# Mutations in a minibinder against a family 3 solute-binding protein

A tryptophan stands out in a binding site otherwise rich in arginines, acidic residues and aliphatic side chains. It belongs to the target, a solute-binding protein family 3/N-terminal domain-containing protein from Gammaproteobacteria, which is paired here with an 89-residue minibinder.

Target sequence, possibly a single domain of the protein: MRGLLLISSLILTSAPVVADTGSLRAIVSSSNAPPYALFDESGDLAGGISKDILEALASRSTLTLNFLPLPRGRVEQWLLRDEADIACFLSPAWVEQPELLAWSPSLFTTRQVIVRRSHSPSITQLTDLLGKRVGTDRGFSYPEFDAVFSQRLIIRDDAISLQSNLMRLQKQRLDAVLTVDRAYEYHQQQFNSEGLHADPLWAAPDNVYCAINPNQPELASRVQQTLQLMIDDGTIQRILLRYQPAVRKE

Starting binder sequence: MGKPTERTIAVLDFLLKKGKIDQEKYDFQMYIYAGDDDREGLKDMLMVLAEKGVLTEDNFEELADKYRGLETDEEIIELFDELLEKYVQ

Predicted starting complex, target first:
């Protein structure tokens, strides 16, 4: 049966269809709020800014993408131990030993906001929160608050989600919630929670980066260069625009 | 690297048995929580159980408030055992 040998030869030649030499083990923190990370009911990463950036990066770099949904508190050690390659939505200001990691260029900016009940006085400095309970995200770094949280001068109260934090704020179980501008805006677009007001945190907007595994310097350089190209050609901005609230024309 | 504590394993076994996570997610979580003692394990498992809908929002808030008030390892173990007995059966 000479025709069966041709089929067998075809099967052998087709087995390694995509033997790309590189993979990208990408962390997306399970603690990231929408729209930075969107998880489905099964707990699988289904969307968000970080997913879209990482997919575009992997596609342009001809890398096979593998997502690792980790809690925020485990991200740095996995990068340093060569157990992952990249994590986006980070800053050198938010990690303990930023000098040990490689970093992308700044991809975009974000501003921390402090959310209060609308009838409460504006929150413009740390002393406005002394003795108060502040809703936070587990594993997130709040550099302006680190000392006052560790000294228990302001009570840090981690929640499962921004939605839970904002609900607890509405129920007067919290005095304030720390989050970022884009996450709060996205929440309000989805839920329009009543009686809340976000004050900008009194610091300038933060630059946001990807942290990169330092143990593979050629991969790190390739990733850094590709992310710079994605900044320059407007890919990063287009991804951000996918998650902006609709603009009302008035 | 070791295993998670027995109490953390009990939570992960329960989630697998109830179909809240599949075997791949189970194996991954066994790996990432292997460094936790029972204090960190209780904190992590409260969040996981709430995320998977085993704890209602009110259950999570009550338990998280209790957790934040605990000083000793013995108190942590008692609360973790209470969690397992009440919600992880």
């Amino acid at each position: 049966m000479r025709g069966l040998l041709l089929i067998s030869s075809l099967i052998l030649t087709s087995a390694p269809v995509v033997a790309d030499t590189g993979s990208l083990r990408a962390i997306v923190s399970s603690s990231n709020a929408p729209p930075y990370a969107l998880f489905d009911e099964s707990g699988d990463l289904a969307g968000g800014i970080s997913k879209d950036i990482l997919e575009a990066l992997a596609s342009r770099s001809t890398l096979t993408l593998n997502f690792l949904p980790l809690p925020r508190g485990r991200v740095e050690q996995w990068l340093l131990r060569d157990e992952a390659d990249i994590a986006c939505f980070l800053s050198p200001a938010w990690v303990e030993q930023p000098e040990l990691l490689a970093w992308s260029p700044s991809l975009f900016t974000t501003r921390q906001v402090i959310v209060r009940r609308s009838h409460s006085p504006s929150i413009t400095q740390l002393t406005d929160l002394l003795g108060k309970r502040v809703g936070t995200d587990r594993g997130f770094s709040y550099p302006e608050f680190d000392a006052v949280f560790s000294q228990r001068l302001i009570i840090r109260d981690d929640a499962i989600s921004l939605q839970s934090n904002l609900m607890r704020l509405q129920k007067q179980r919290l005095d304030a919630v720390l989050t970022v501008d884009r996450a709060y805006e996205y929440h309000q677009q989805q839920f329009n929670s009543e009686g809340l007001h976000a004050d900008p945190l009194w610091a300038a907007p933060d630059n946001v980066y990807c942290a990169i595994n330092p143990n593979q310097p050629e991969l790190a350089s390739r990733v850094q260069q590709t992310l710079q190209l994605m900044i320059d050609d407007g890919t990063i901005q287009r991804i951000l625009l996918r998650y902006q609230p609709a603009v009302r024309k008035e | 690297m070791g295993k998670p504590t027995e109490r953390t394993i009990a939570v992960l076994d329960f989630l697998l048995k109830k179909g809240k996570i599949d075997q791949e997610k189970y194996d991954f979580q066994m790996y990432i929580y292997a460094g936790d003692d029972d204090r960190e394990g209780l904190k992590d498992m409260l969040m996981v159980l709430a995320e998977k809908g085993v704890l209602t929002e009110d259950n999570f808030e009550e338990l998280a408030d209790k957790y934040r008030g605990l000083e000793t390892d013995e108190e942590i173990i008692e609360l973790f055992d209470e969690l397992l007995e009440k919600y992880v059966q």

All structures and binding outcomes here are computed predictions, with no experimental measurements behind them.

In the starting model, binder helix 2 lays Phe28, Tyr31 and Ile32 against target Trp78 and also covers the target's Leu68 to Pro71 stretch. The following loop and helix 3 face target Arg74, Arg138 and Ile160, while helix 4 runs past target Asp157, Ser164, Arg168 and Arg173. Each round mutates the best design so far, called the parent, and is judged against it.

## Round 1: D44S

The D44S mutant should bind the target far less avidly than the parent. Binder Asp44, in helix 3, forms salt bridges with target Arg74 and Arg138. Serine is shorter and uncharged, and the mutant cannot be placed reliably on the target. A negative charge between these arginines appears to matter, and the starting design remains the parent.

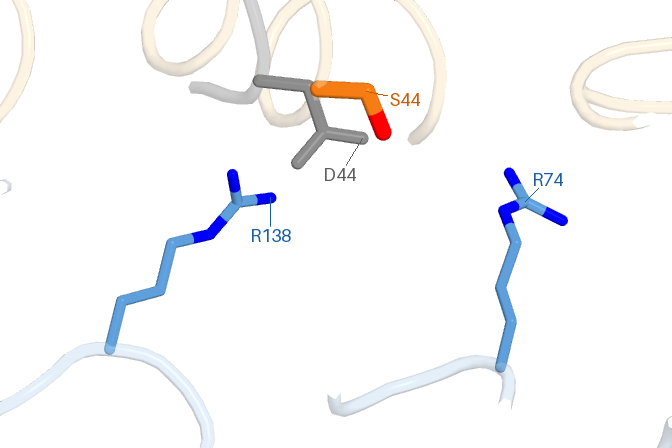
D44S beside target Arg74 and Arg138, with the old side chain in gray, the new one in orange and target residues in blue. Each close-up shows one of several predicted models, with close polar atoms joined by dashes; a bond that most other predictions lack is treated as absent in the text.

## Round 2: K52Q and E57D

The binder bearing K52Q and E57D is predicted to stick to the target less well than the parent. Binder Lys52, in helix 3, only grazes target Ser42 and Gly43, whereas Glu57, in helix 4, hydrogen-bonds to target Ser164 and rests against it and Met167. Aspartate may be too short to do the same, but the mutant yields no trustworthy complex and the two effects cannot be separated. Neither mutation is kept.

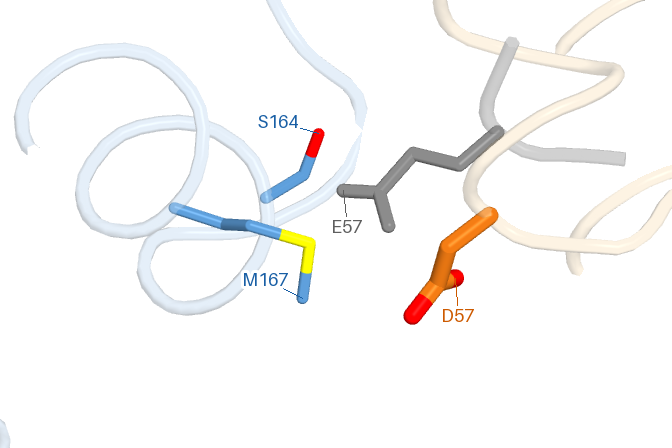
E57D with target Ser164 and Met167.

## Round 3: F28H

Owing to F28H, the complex is expected to weaken. Binder Phe28, in helix 2, lies on a hydrophobic surface made by target Leu68, Pro69, Leu70 and Trp78. With histidine, the binding geometry becomes uncertain. Its smaller, more polar ring is presumably a poor match for this surface, and Phe28 stays.

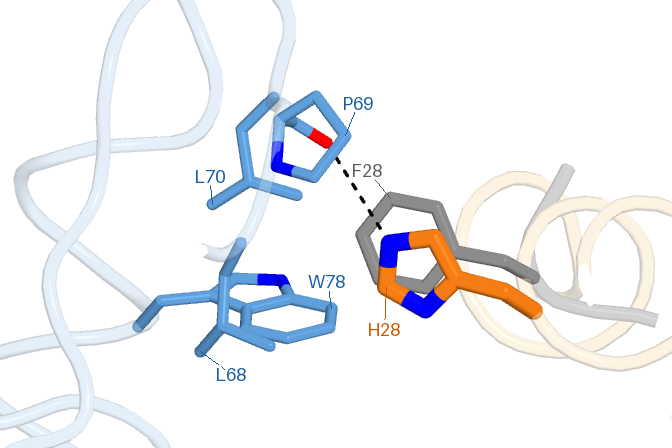
F28H with target Leu68, Pro69, Leu70 and Trp78.

## Round 4: D44E

D44E probably improves binding, according to the model. Where binder Asp44 pairs with target Arg74 and Arg138, the longer Glu44 pairs only with Arg138. Elsewhere, binder Glu51 gains a salt bridge to target Arg138 and contact with Ile160, while binder Glu57 stops packing against target Ser164. Unlike serine, glutamate preserves the charge, and the recruitment of Glu51 may outweigh the losses. The mutant becomes the parent.

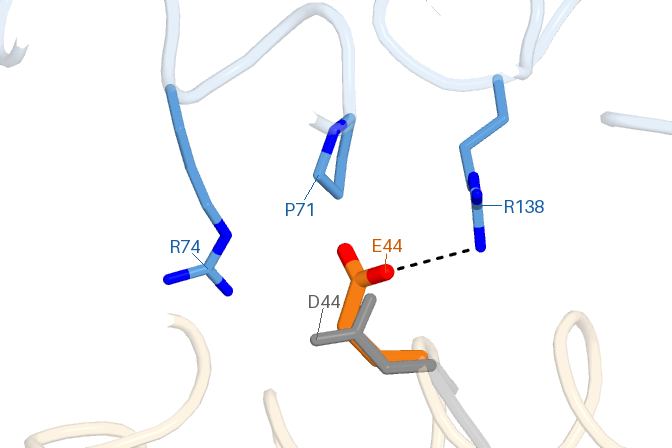
D44E with target Pro71, Arg74 and Arg138.

## Round 5: D36S

The D36S mutant should bind less avidly than the parent. Binder Asp36, in the loop after helix 2, forms a salt bridge with target Arg74, which serine scarcely reaches. Binder Glu40 picks up a salt bridge to that arginine, but binder Tyr33 loses its packing there and binder Glu51 leaves target Ile160. Binder Arg68 also sits near the like-charged target Arg168. The substitute bridge seems insufficient to offset these changes, and Asp36 is retained.

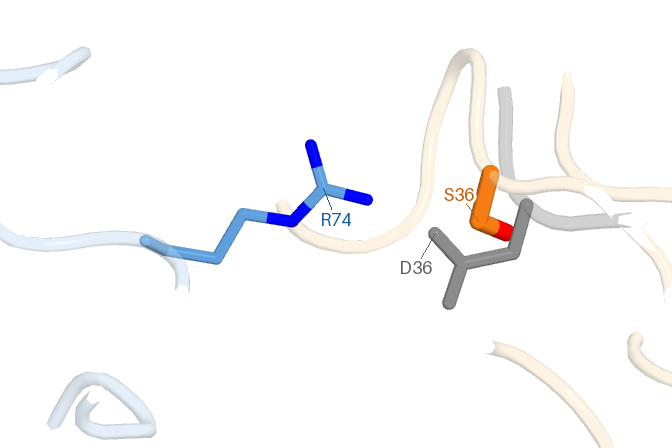
D36S with target Arg74.

## Round 6: A50L

The binder bearing A50L is predicted to hold the target far more weakly than the parent. Binder Ala50, in helix 3, makes only glancing contact with target Ile160 in this parent. Leucine might be expected to extend that contact, yet no dependable binding mode emerges. There may be too little room for a bulky side chain, and the mutation is dropped.

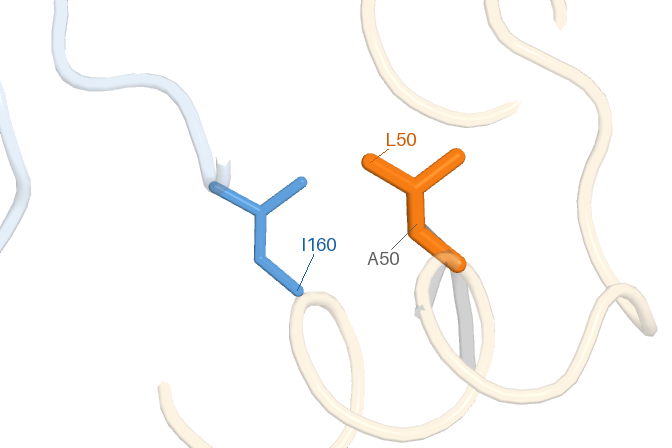
A50L with target Ile160.

## Round 7: M47F

Owing to M47F, the modelled complex strengthens greatly. Binder Met47, in helix 3, lies against target Arg138, Ala159 and Ile160. Phe47 instead meets Arg138, Asp158 and Ile160, and binder Glu51 gives up its packing on target Ile160. A broad, rigid ring plausibly covers this surface better than flexible methionine, and aromatic faces generally pair well with arginine. M47F is carried forward alongside D44E.

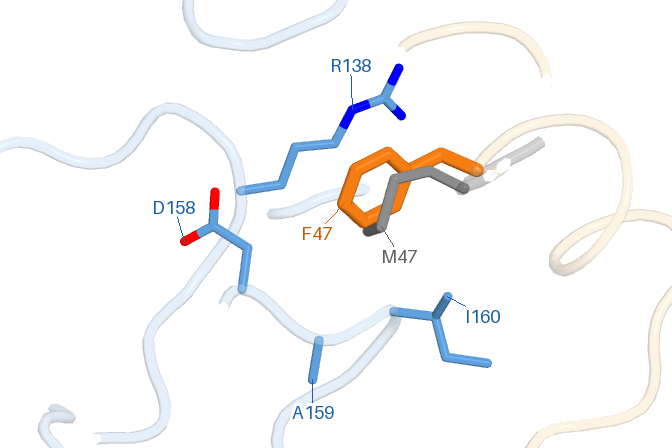
M47F with target Arg138, Asp158, Ala159 and Ile160.

## Round 8: E44D and A64K

Together, E44D and A64K are predicted to improve binding. In this parent, binder Glu44 reaches target Arg74 as well as Arg138, and the restored aspartate does the same. Binder Ala64, in helix 4, has no lasting contact, whereas Lys64 forms a salt bridge with target Asp157 and a hydrogen bond to the backbone of target Asp158, despite lying near target Arg168.

Binder Tyr31 loses packing against target Glu83, and binder Glu51 loses its bridge to target Arg138. The lysine contacts offer a plausible explanation for the gain, although this round isolates neither mutation. Both are kept, so the new parent differs from the start by M47F and A64K.

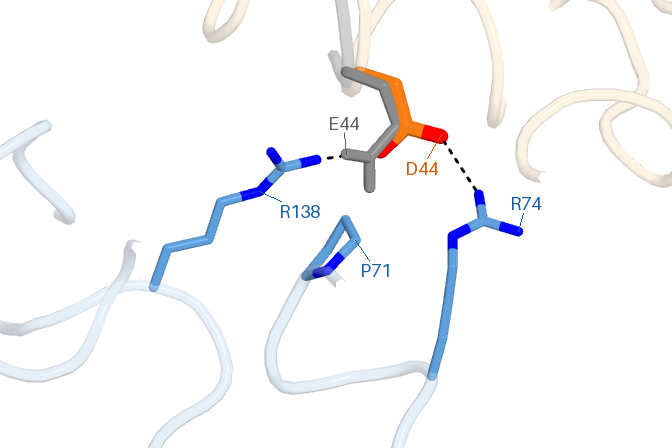
E44D with target Pro71, Arg74 and Arg138.

## Round 9: K25T and F47E

The K25T and F47E double mutant should bind far less avidly than the parent. Binder Lys25, in helix 2, pairs with the target's own Asp44, and binder Phe47 now rests on target Arg138, Asp158 and Ala159. The mutant has no well-defined position on the target. Threonine removes a complementary charge and glutamate replaces a nonpolar ring with an acid, so either could be responsible. The parent stands.

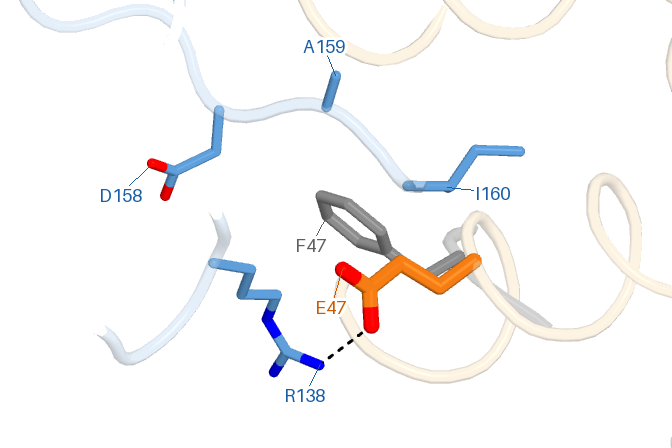
F47E with target Arg138, Asp158, Ala159 and Ile160.

## Round 10: F47H and K64S

The binder bearing F47H and K64S is expected to stick far less well than the parent. Binder His47 keeps contact with target Arg138 but not Asp158 or Ala159, and binder Ser64 loses the lysine's links to target Asp157 and Asp158. Binder Ile32 also slips off target Pro71, while binder Glu57 gains a hydrogen bond to target Ser164. Both mutations withdraw contacts from the same target segment, so both may contribute. Neither is kept.

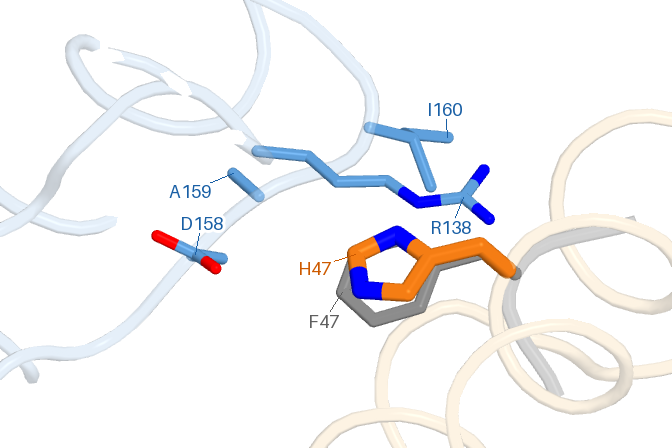
F47H with target Arg138, Asp158, Ala159 and Ile160.

## Round 11: I32R

Owing to I32R, the computed complex weakens sharply. Binder Ile32, in helix 2, nestles among target Leu70, Pro71 and Trp78, and its backbone hydrogen-bonds to target Arg74. Arginine still touches Leu70 and Pro71, but loses Trp78 and that hydrogen bond, and places a positive charge beside Arg74. New hydrogen bonds from binder Arg32 and Lys25 to the target backbone, at Pro69 and Ser42 respectively, apparently do not compensate. Ile32 stays.

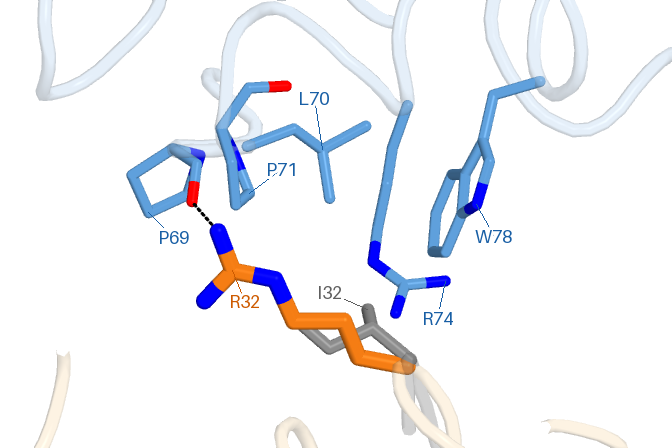
I32R with target Pro69, Leu70, Pro71, Arg74 and Trp78.

## Round 12: Y31K

Y31K probably makes little difference to predicted binding. Binder Tyr31, in helix 2, leans on target Trp78 and hydrogen-bonds to target Glu83. Lysine also lies against Trp78 and forms a salt bridge with Glu83, while binder Tyr33 loses its packing on target Arg74. A hydrocarbon stem with a charged tip seems to serve about as well as the phenol. With no clear gain, the parent is unchanged.

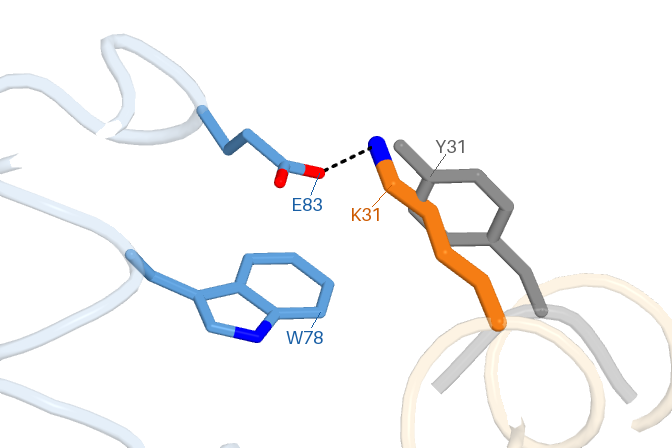
Y31K with target Trp78 and Glu83.

## Round 13: I32Q and E57W

The I32Q and E57W double mutant should bind much less avidly than the parent. Binder Gln32 preserves the backbone hydrogen bond to target Arg74 and lies against target Leu70, Arg74 and Trp78, but no longer Pro71. Binder Trp57, like the glutamate in this parent, only skims the target around Ser164, and binder Phe47 gains contact with target Ile160. A polar amide in the hydrophobic patch is a plausible cost, though the tryptophan may share the blame. Both mutations are discarded.

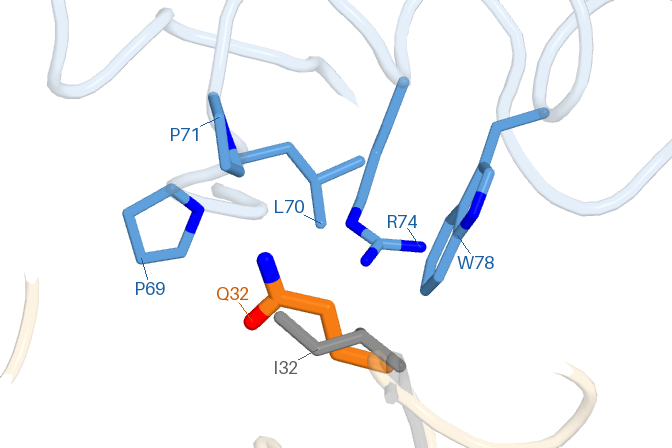
I32Q with target Pro69, Leu70, Pro71, Arg74 and Trp78.

## Round 14: Y33Q and D36Q

The binder bearing Y33Q and D36Q is predicted to stick less well than the parent. Binder Tyr33, in helix 2, lies against target Arg74, and binder Asp36 pairs with its charge. Gln33 hardly reaches the arginine, and Gln36 touches it without a salt bridge. A looser hold on Arg74 may explain the decline, despite new contact between binder Lys25 and target Gly43. The mutations are not tested separately, and neither is retained.

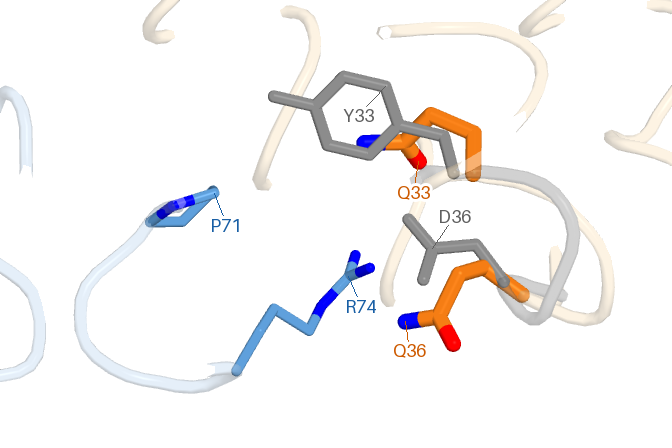
Y33Q and D36Q with target Pro71 and Arg74.

## Round 15: F28M and D36G

With F28M and D36G, the complex is expected to remain about as stable as before. Binder Met28 keeps target Leu68 and Pro69 but loses Trp78, and binder Gly36 gives up the salt bridge to target Arg74. Binder Tyr33 shifts from Arg74 to target Pro71, replacing binder Ile32 there. The backbone of binder Ala34 now hydrogen-bonds to Arg74, and binder Phe47 gains target Ile160.

Glycine may let the loop compensate in a way that serine and glutamine do not, while methionine, unlike histidine, keeps position 28 nonpolar. Opposing effects could also cancel. The parent is kept.

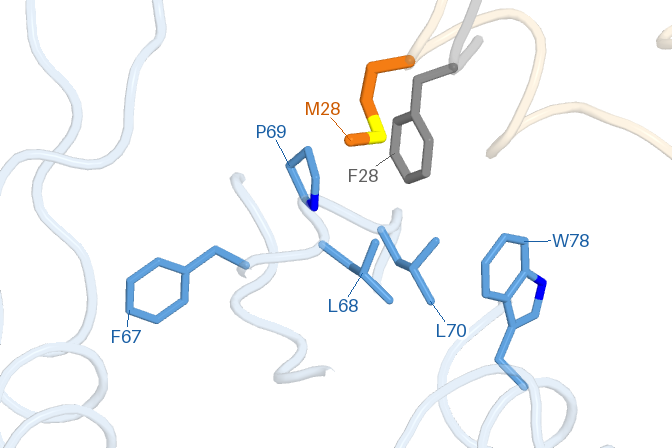
F28M with target Phe67, Leu68, Pro69, Leu70 and Trp78.

## Round 16: F47V

F47V is predicted to impair binding severely. Binder Val47 touches target Arg138 and Ile160 but loses the ring's contacts with Asp158 and Ala159, and binder Asp65 loses its salt bridge to target Arg133. Binder Ala50, Glu51 and Glu57 gain contacts with target Ile160, Ser30 and Ser164, respectively. Hydrophobicity alone therefore seems insufficient at position 47, where the size and flat shape of the ring probably count. Phe47 stays.

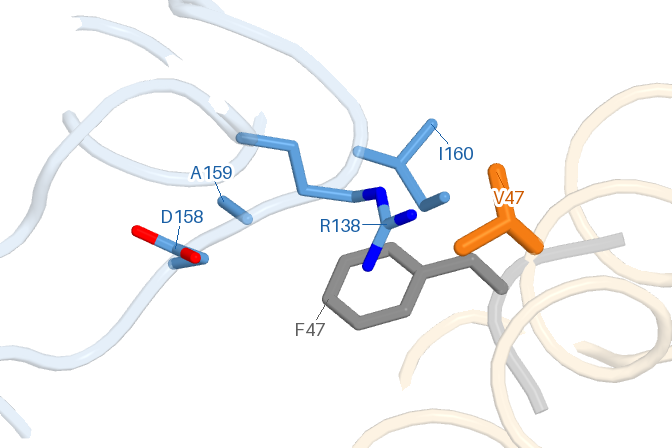
F47V with target Arg138, Asp158, Ala159 and Ile160.

## Round 17: K64L

The K64L mutant should bind far less avidly than the parent. Binder Leu64 merely brushes target Asp158, with no salt bridge to target Asp157 or hydrogen bond to the target backbone. As in round 10, binder Ile32 leaves target Pro71 and binder Glu57 bonds to target Ser164. This single mutation suggests that the lysine's polar contacts outweigh any repulsion from target Arg168. Lys64 is retained.

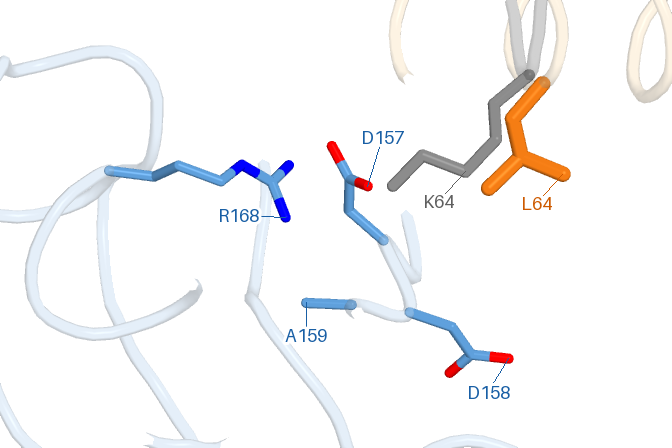
K64L with target Asp157, Asp158, Ala159 and Arg168.

## Round 18: D65P

The binder bearing D65P is expected to hold the target far more weakly than the parent. Binder Asp65, in helix 4, forms a salt bridge with target Arg133, whereas proline makes no persistent contact. Binder Glu57 again gains a hydrogen bond to target Ser164. Proline lacks a backbone amide hydrogen and may also distort the helix next to Lys64, so the decline cannot be assigned to charge alone. The mutation is dropped.

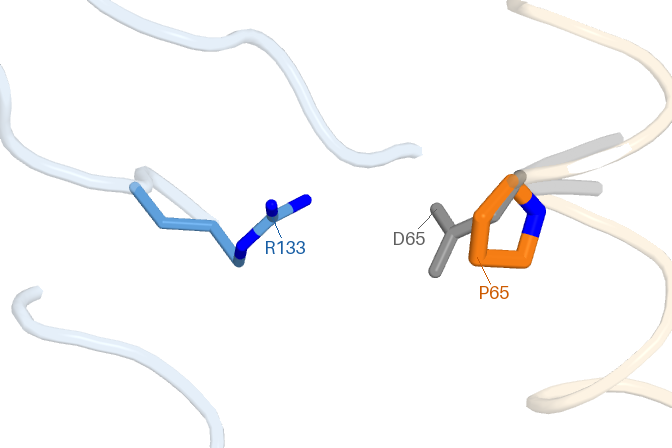
D65P with target Arg133.

## The final design and what the target favors

The best design overall is the one from round 8, which carries M47F and A64K. It is predicted to bind far better than the start, and its interface is modelled with confidence.

Final binder sequence: MGKPTERTIAVLDFLLKKGKIDQEKYDFQMYIYAGDDDREGLKDMLFVLAEKGVLTEDNFEELKDKYRGLETDEEIIELFDELLEKYVQ

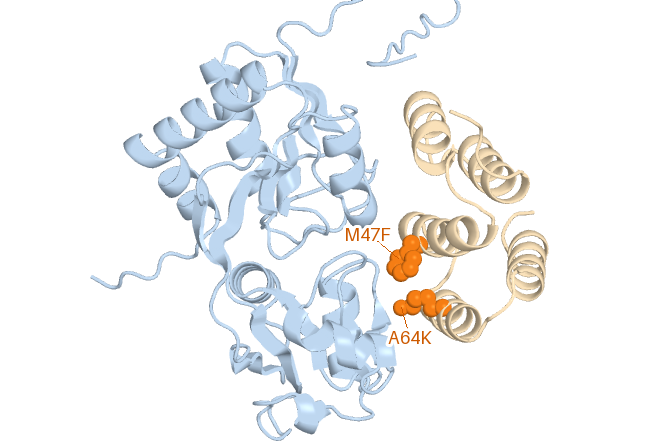
The final complex, with the target in pale blue, the binder in pale orange and the side chains changed by M47F and A64K as orange spheres.

The predictions favor a binder that combines nonpolar packing with well-placed charges. Against target Trp78 and the Leu68 to Pro71 stretch, they favor isoleucine at binder position 32 and a hydrophobic residue at 28, where methionine is tolerated in place of phenylalanine when accompanied by D36G. Position 31 accepts tyrosine or lysine, each of which spans target Trp78 and Glu83. At binder position 47, facing target Arg138 and the Asp158 to Ile160 segment, phenylalanine is strongly preferred to methionine or valine.

Target Arg74 and Arg138 call for an acid at binder position 44, where charge seems to matter more than length. Binder Tyr33 and Asp36 add to the hold on Arg74, although a backbone contact may be able to substitute. In helix 4, the predictions favor Lys64 reaching target Asp157 and the Asp158 backbone, with Asp65 facing target Arg133.

In the binder, the predictions argue against removing the charge at 44 or 64, adding bulk at 50, shrinking the side chain at 47 and placing proline at 65. Histidine at 28, arginine at 32 and serine at 36 are also disfavored. Polar replacements at 47 and glutamine at 32 look unpromising too, although those are seen only in double mutants.